# Side chains at the interface of a minibinder and a THUMP domain-containing protein

Target, a THUMP domain-containing protein: MEEANLLVTFEPTHKEAARAEIEEVLREIGEEPEIISVEEGMAFVKVSNPREAVKAIASLEDEKFKYTFFWWPVDRWCKAEIEEMKKHIKELQEGIGEEEKWKMDLSKRKTTKEWPKDLIIQLTEVVDKPNVDLENPEKIIRVVIIGEKAAISLLKKDELVKKR

Starting binder: MDELLKLKIVMQQVQYFKDHQEEYSKEEIISDLELLKDYIGEVDTSDSMTKEEIKESYYKRIEELIEELKSQ

Computed backbone of the complex, before any changes:
């Protein structure tokens, strides 16, 4: 899981088709397919350069993507613990310029932990950048909790690639 | 953080689930929406009738989405 530097979401009921699509897409952009693991609705992928990969993926025809939804690079892996996530978020937010519009995305999967109902607020409040823009962000801090681990990224808008 | 921004952040999270329903099990979405609804109810909007009305509207929208998902 933590070896992955690229995450891909897909419809959970189409796991085998999604896996095949991921492999085909990776080969087309010149990567050797290395799917570390596949969870319900998410694939954990290792590529040589995840930001170059998502740029190449973004340029592919949308018609090639029947089962996968989002593709994005991972910057940090940590334990799914609030203080660990806050530490990484505080480091990553330095990449947000004072004038840049930004937002936070949060998702949780396969977790049995009781998270506070205001988790997204607590994580957002770590960032001391003034220009929150939920509609038109230039930067996105994406936090994905998967079981006992969290994947955290600071993304340019075009690095969160939506195909479906 | 201003309380109105907190309400808006929650509703963007709700909209995220609406737009990505196919990526999750229905049970996962309902569980998270229930937490967000409970949080919305706890945001202190007592300093503004306008914020109170917005909070009530958002709370109702989350409830309606939860009920819609349960009926599918």
């Amino acid at each position: 899981m933590e070896e992955a530097n690229l995450l891909v979401t897909f419809e959970p009921t189409h796991k085998e088709a999604a896996r095949a699509e991921i492999e085909e897409v990776l080969r087309e952009i010149g990567e050797e397919p290395e799917i570390i693991s596949v969870e319900e609705g998410m694939a954990f992928v290792k590529v040589s350069n995840p930001r170059e990969a998502v740029k190449a993926i973004a340029s592919l025809e949308d018609e090639k993507f029947k089962y996968t939804f989002f593709w994005w690079p991972v910057d940090r892996w940590c334990k799914a613990e609030i203080e660990e996530m806050k530490k990484h978020i505080k480091e990553l937010q330095e990449g947000i310029g004072e004038e840049e519009k930004w937002k936070m995305d949060l998702s949780k999967r396969k977790t049995t932990k009781e998270w506070p109902k205001d988790l997204i607020i607590q994580l957002t409040e770590v960032v001391d950048k003034p220009n929150v823009d939920l509609e038109n962000p230039e930067k996105i801090i994406r936090v994905v909790i998967i079981g006992e681990k969290a994947a955290i990224s600071l993304l340019k808008k075009d690095e969160l690639v939506k195909k479906r | 953080m201003d309380e109105l921004l907190k309400l808006k952040i929650v509703m963007q999270q709700v909209q995220y689930f609406k737009d990505h329903q196919e990526e999750y099990s229905k049970e996962e979405i309902i569980s998270d929406l229930e937490l967000l609804k409970d949080y919305i109810g706890e945001v202190d909007t007592s300093d503004s009738m306008t914020k109170e009305e917005i909070k009530e509207s958002y709370y109702k929208r989350i409830e309606e989405l939860i009920e819609e998902l349960k009926s599918q």

All structures and effects of sequence changes here were inferred by computation, not measured.

## The middle of helix 1

Binding after Q12M and Q13F was predicted to fall far below that of the starting design, the first incumbent. M12 kept Q12's contact with target L134 and added K103. F13 lay against target M104, D105, L106 and I120, but lost Q13's hydrogen bond to the L106 backbone. A ring cannot replace that bond, which may have mattered more than the added packing.

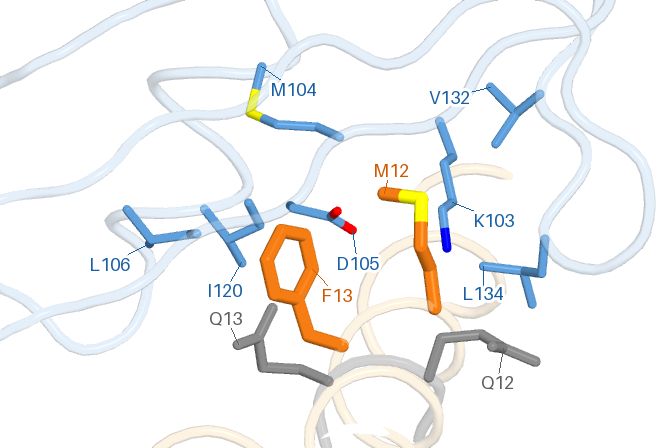
Q12M and Q13F near target K103, L106 and L134, with old side chains gray, new ones orange and target residues blue. The close-ups each come from a single predicted structure, whose polar contacts are dashed; the text goes by what most predictions agree on, which may be fewer bonds.

With Q13L and E42G, the binder likely ranked far below the incumbent, and no reliable pose emerged. Leucine could not supply the bond to target L106. Glycine removed helix 2's salt bridge to target K117 and also tends to destabilize helices. Either could have been responsible.

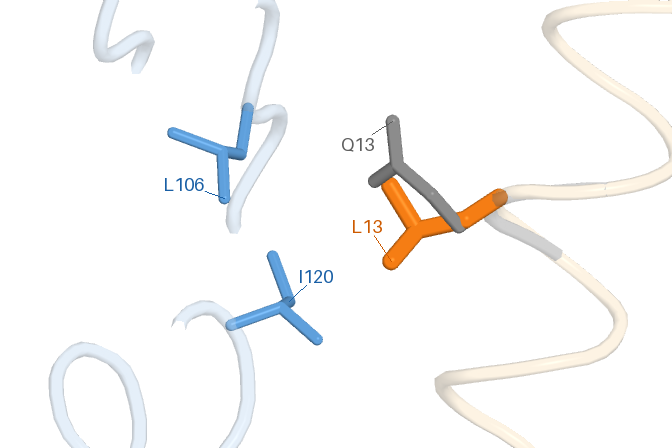
Q13L beside target L106 and I120, with the variant laid onto the earlier pose.

## Around target K108 and R109

The next variant carried K6Q and E23R, which greatly diminished predicted binding and left the placement uncertain. Binder K6 had rested against target I121. E23, on helix 1, had hydrogen-bonded to target T9, touched F69, and held R109 through both a salt bridge and a backbone hydrogen bond. Arginine there would plausibly repel R109.

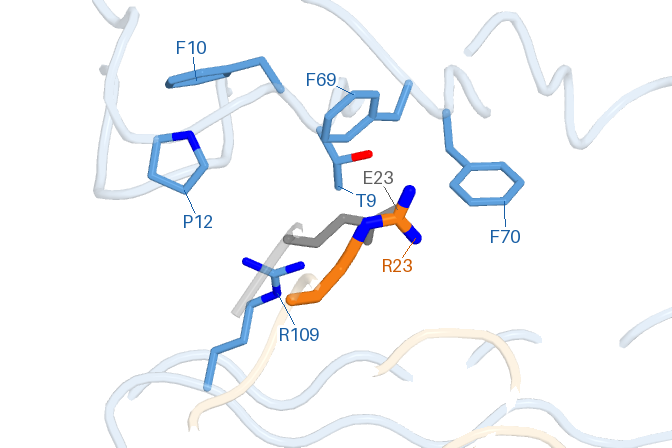
E23R among target T9, F69 and R109.

Once E23Y and D32L were present, the binder's modelled hold loosened drastically, again without a dependable pose. Both changes removed an acid paired with a basic target residue: E23 with R109, and D32 on helix 2 with K108. Neither replacement could form a salt bridge.

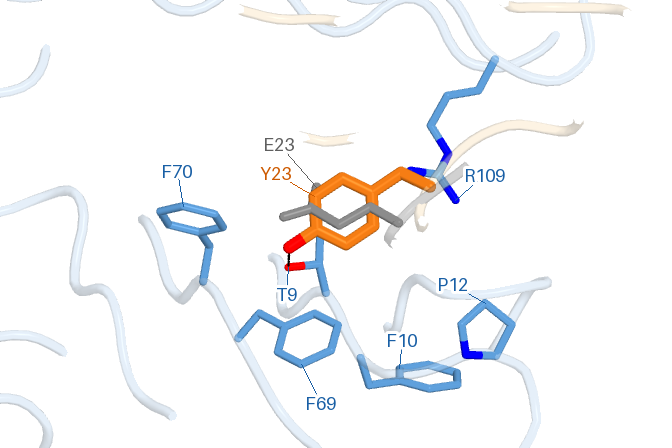
E23Y beside target T9, F69 and R109.

The binder bearing F17Y and D32E was predicted to engage the target more tightly, and became the incumbent. F17 had made no steady contact, whereas tyrosine's hydroxyl allowed a hydrogen bond to the target's K108 backbone. The longer E32 kept the salt bridge to K108 and also packed against it. Both changes plausibly helped secure this residue.

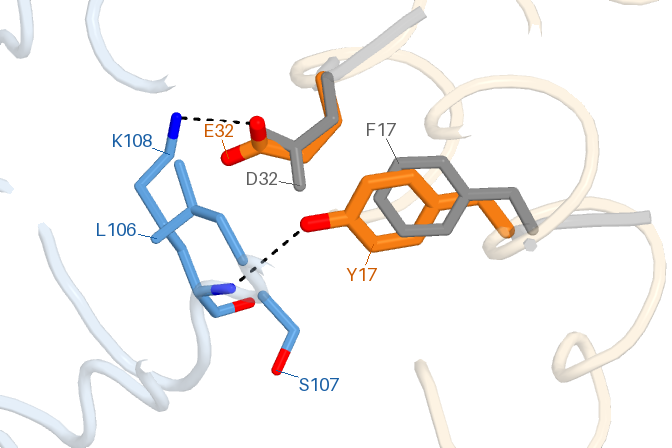
F17Y and D32E around target L106, S107 and K108.

## Helix 1 facing target I121 and L134

Predicted binding after Q12N and Q13N improved, and both were carried forward into the new incumbent. N12 still touched target L134, while N13 retained the L106 backbone bond and a contact with I120. Binder Y17 gained a contact with target S107. The shorter amides may have let the helix seat better, though such similar contacts explain little.

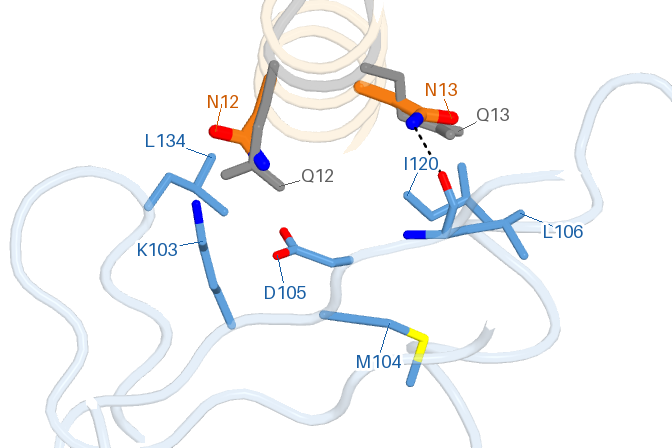
Q12N and Q13N near target L106, I120 and L134.

With M1R and N12K, predicted binding ranked far below the incumbent's. R1 lost the contacts methionine had made with target T124 and E125. K12 gained a salt bridge to target E135 and a hydrogen bond to the L134 backbone, but sat near the positive K103. That repulsion, or the detached N-terminus, may have outweighed the new bonds.

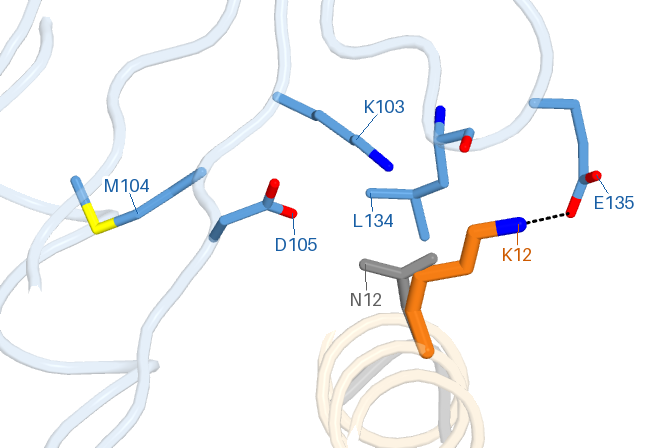
N12K among target K103, L134 and E135.

K8M and E22A left predicted binding about the same, so neither was kept. M8 packed against target L134, which lysine had only grazed. A22 still touched target F69 and no longer placed a negative charge beside E11, and binder Y16 gained a hydrogen bond to target S107. These apparent gains brought no clear benefit.

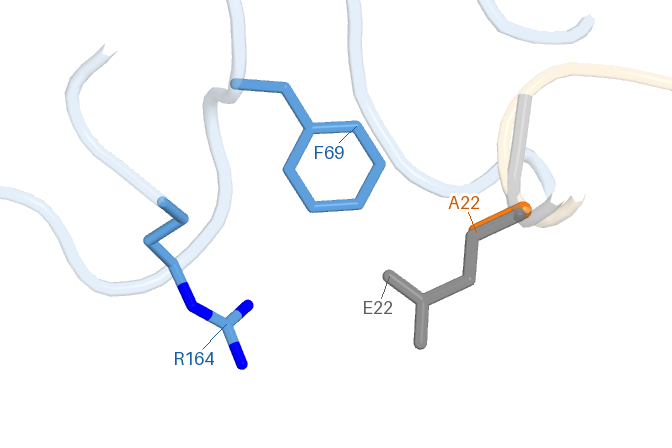
E22A with target F69 and R164.

Given I9R and L36F, the modelled hold loosened and the binder took a different pose. I9 had nestled against the target's hydrophobic I120, I121 and L134. R9 instead bonded to the backbones of target T124 and V127, while F36 on helix 2 met D118 and I121, where leucine had only brushed K117. A charged side chain probably suited the greasy patch poorly.

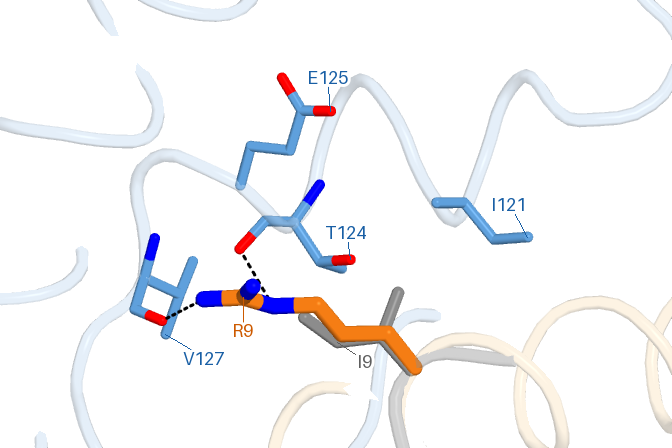
I9R near target I121, T124 and V127, with the old binder laid onto the new pose.

## Both helices along the target's basic residues

The variant bearing Y17F and E28I was expected to bind less tightly than the incumbent. Without the hydroxyl, F17 lost the bond to the target's K108 backbone and the contact with S107, merely skimming L106. Position 28 on helix 2 stayed peripheral with either residue. This pointed to the hydroxyl as useful, without isolating it.

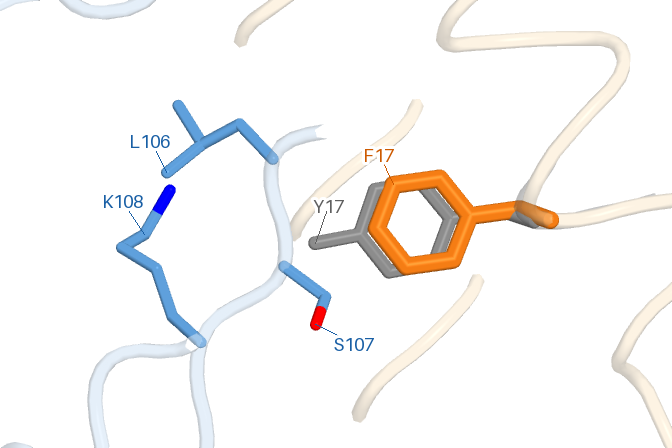
Y17F beside target L106, S107 and K108.

Binding after E32A and Y39Q, both on helix 2, was predicted to drop sharply. Alanine gave up all steady contact with target K108. Q39 kept target K117 and D118 and bonded to the D118 backbone, but lost tyrosine's reach to I121. New hydrogen bonds from binder N12 to target D105 and binder Y16 to target S107 apparently could not compensate.

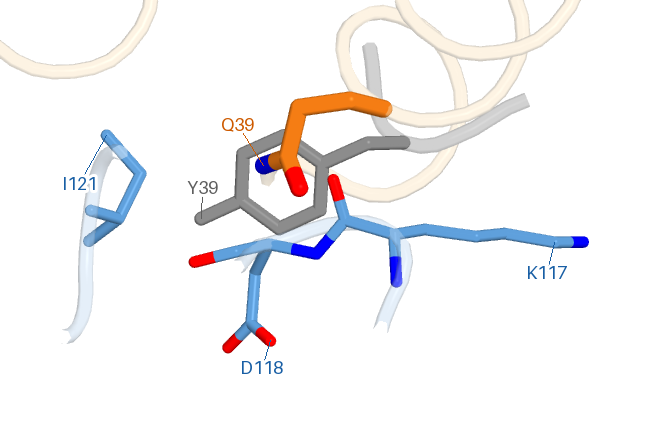
Y39Q near target K117, D118 and I121.

With N13D and E23Q, the binder likely ranked far below the incumbent, although both changes nearly preserved shape. D13 lost the bond to target L106, presumably because aspartate lacks the amide's hydrogen donor. Neutral Q23 kept only target F69, losing T9 and R109. Binder Y17 also let go of target S107 and K108.

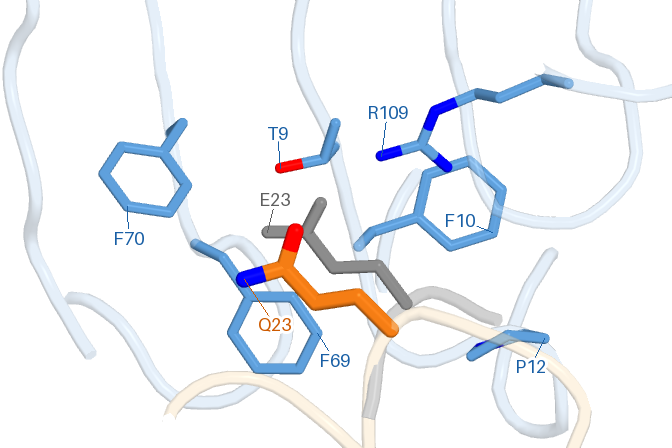
E23Q among target T9, F69 and R109.

E22G and E32Q left modelled binding essentially unaffected, and the incumbent stayed. G22 removed the like-charge pairing with target E11 but barely reached F69. Q32 still lay along target K108, with a hydrogen bond replacing the salt bridge. Unless the changes offset each other, a long polar side chain sufficed at 32 without a charge.

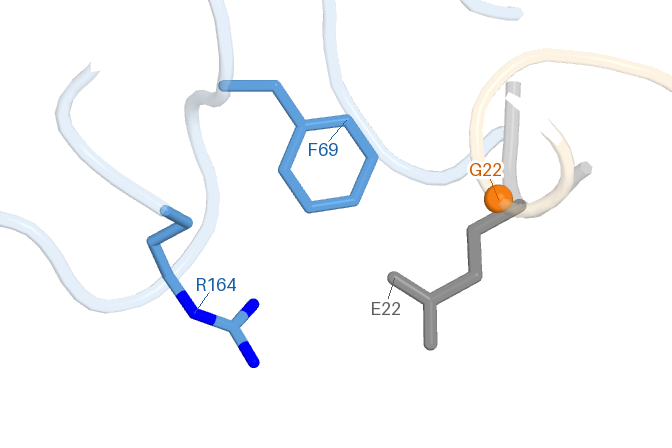
E22G with target F69 and R164.

## Around the target helix and its neighboring loops and strands

With M1Y and Y39I present, the predicted hold loosened greatly. Y1 kept the contacts with target T124 and E125 and added a bond to the T124 backbone. The shorter I39 touched only target K117, losing D118 and I121, and binder I9 slipped from target L134 toward T124. As with Q39, lost coverage of I121 was a plausible cause.

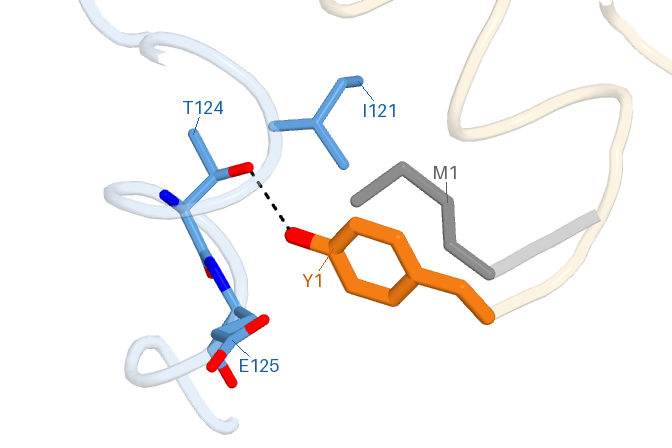
M1Y beside target I121, T124 and E125.

The binder bearing L35R and L36W was predicted to engage the target less tightly. R35 traded leucine's packing against target K117 for a salt bridge to E114 and a bond to the W115 backbone, close to the positive K108. W36 still only grazed target K117, and binder E42 lost its packing there. Repulsion and a looser fit around K117 may have outweighed the gains, which included binder Y16 reaching target R142.

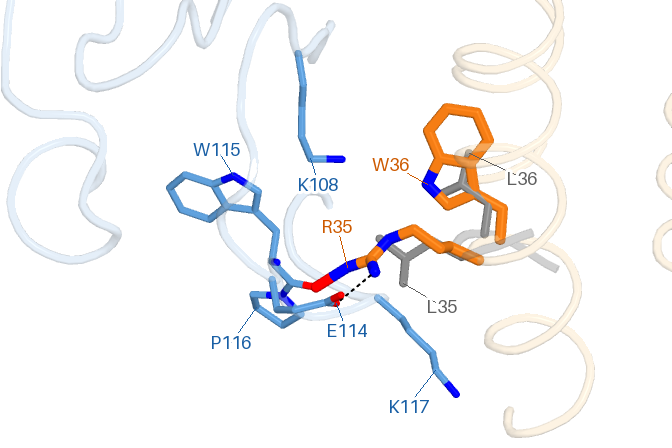
L35R and L36W near target K108, E114, W115 and K117.

Predicted binding after N13A and E23K was greatly reduced, with no trustworthy pose. Alanine had no side-chain donor for target L106, and lysine reversed the charge that had paired with target R109. Both fitted the earlier pattern at these positions, but their effects could not be separated.

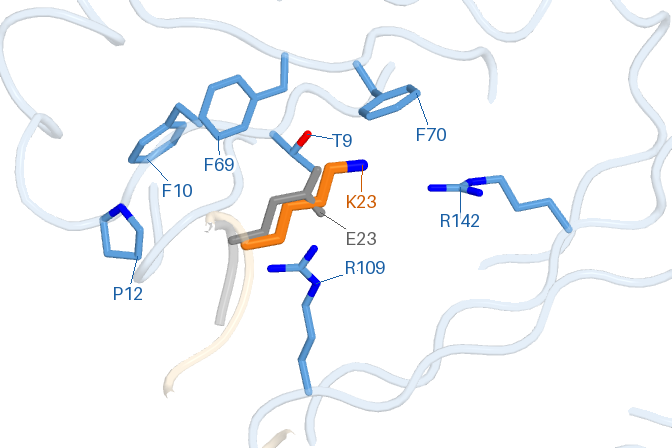
E23K near target T9, F69 and R109, with the variant laid onto the earlier pose.

With K6E and I9L, the binder's predicted binding ranked far below the incumbent's. E6 still touched target I121, but reversed the charge near a helix carrying the acidic E125. L9 kept target I121 and added T124 while losing I120 and L134, and binder M1 lost target T124. Isoleucine's branching may have fitted this patch better, though the charge reversal could also have contributed.

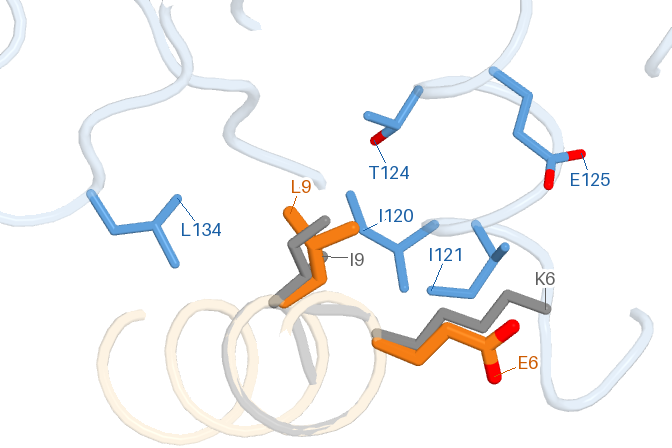
K6E and I9L near target I120, I121, T124, E125 and L134.

## The whole interface

The best design carried Q12N, Q13N, F17Y and D32E. It had a confidently modelled interface and was predicted to bind far better than the start.

Final binder: MDELLKLKIVMNNVQYYKDHQEEYSKEEIISELELLKDYIGEVDTSDSMTKEEIKESYYKRIEELIEELKSQ

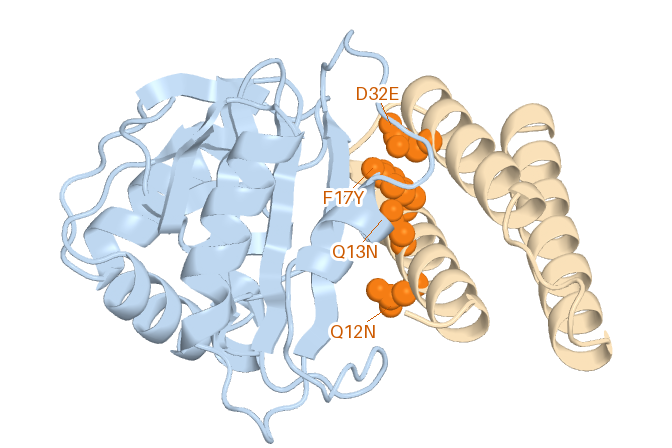
The final complex, with the target pale blue, the binder pale orange and side chains differing from the start as orange spheres.

Because changes came in pairs, each positional preference is an inference. On helix 1, the predictions favor isoleucine at 9 against target I120, I121 and L134, small amides at 12 and 13 with the latter bonding to the target's L106 backbone, and tyrosine at 17 bonding to its K108 backbone. They favor glutamate at 23 for target T9 and R109, since every variant replacing it fared far worse.

On helix 2, they favor a long polar residue at 32 along target K108 and tyrosine at 39 reaching target I121. Binder L35, D38 and E42 surrounded target K117 and are reasonable to keep, while positions 8 and 22 looked tolerant.

The predictions argue against positive charges near target K103, K108 or R109, against losing the hydrogen donor at binder position 13, and against trading hydrophobic packing for extra polar bonds.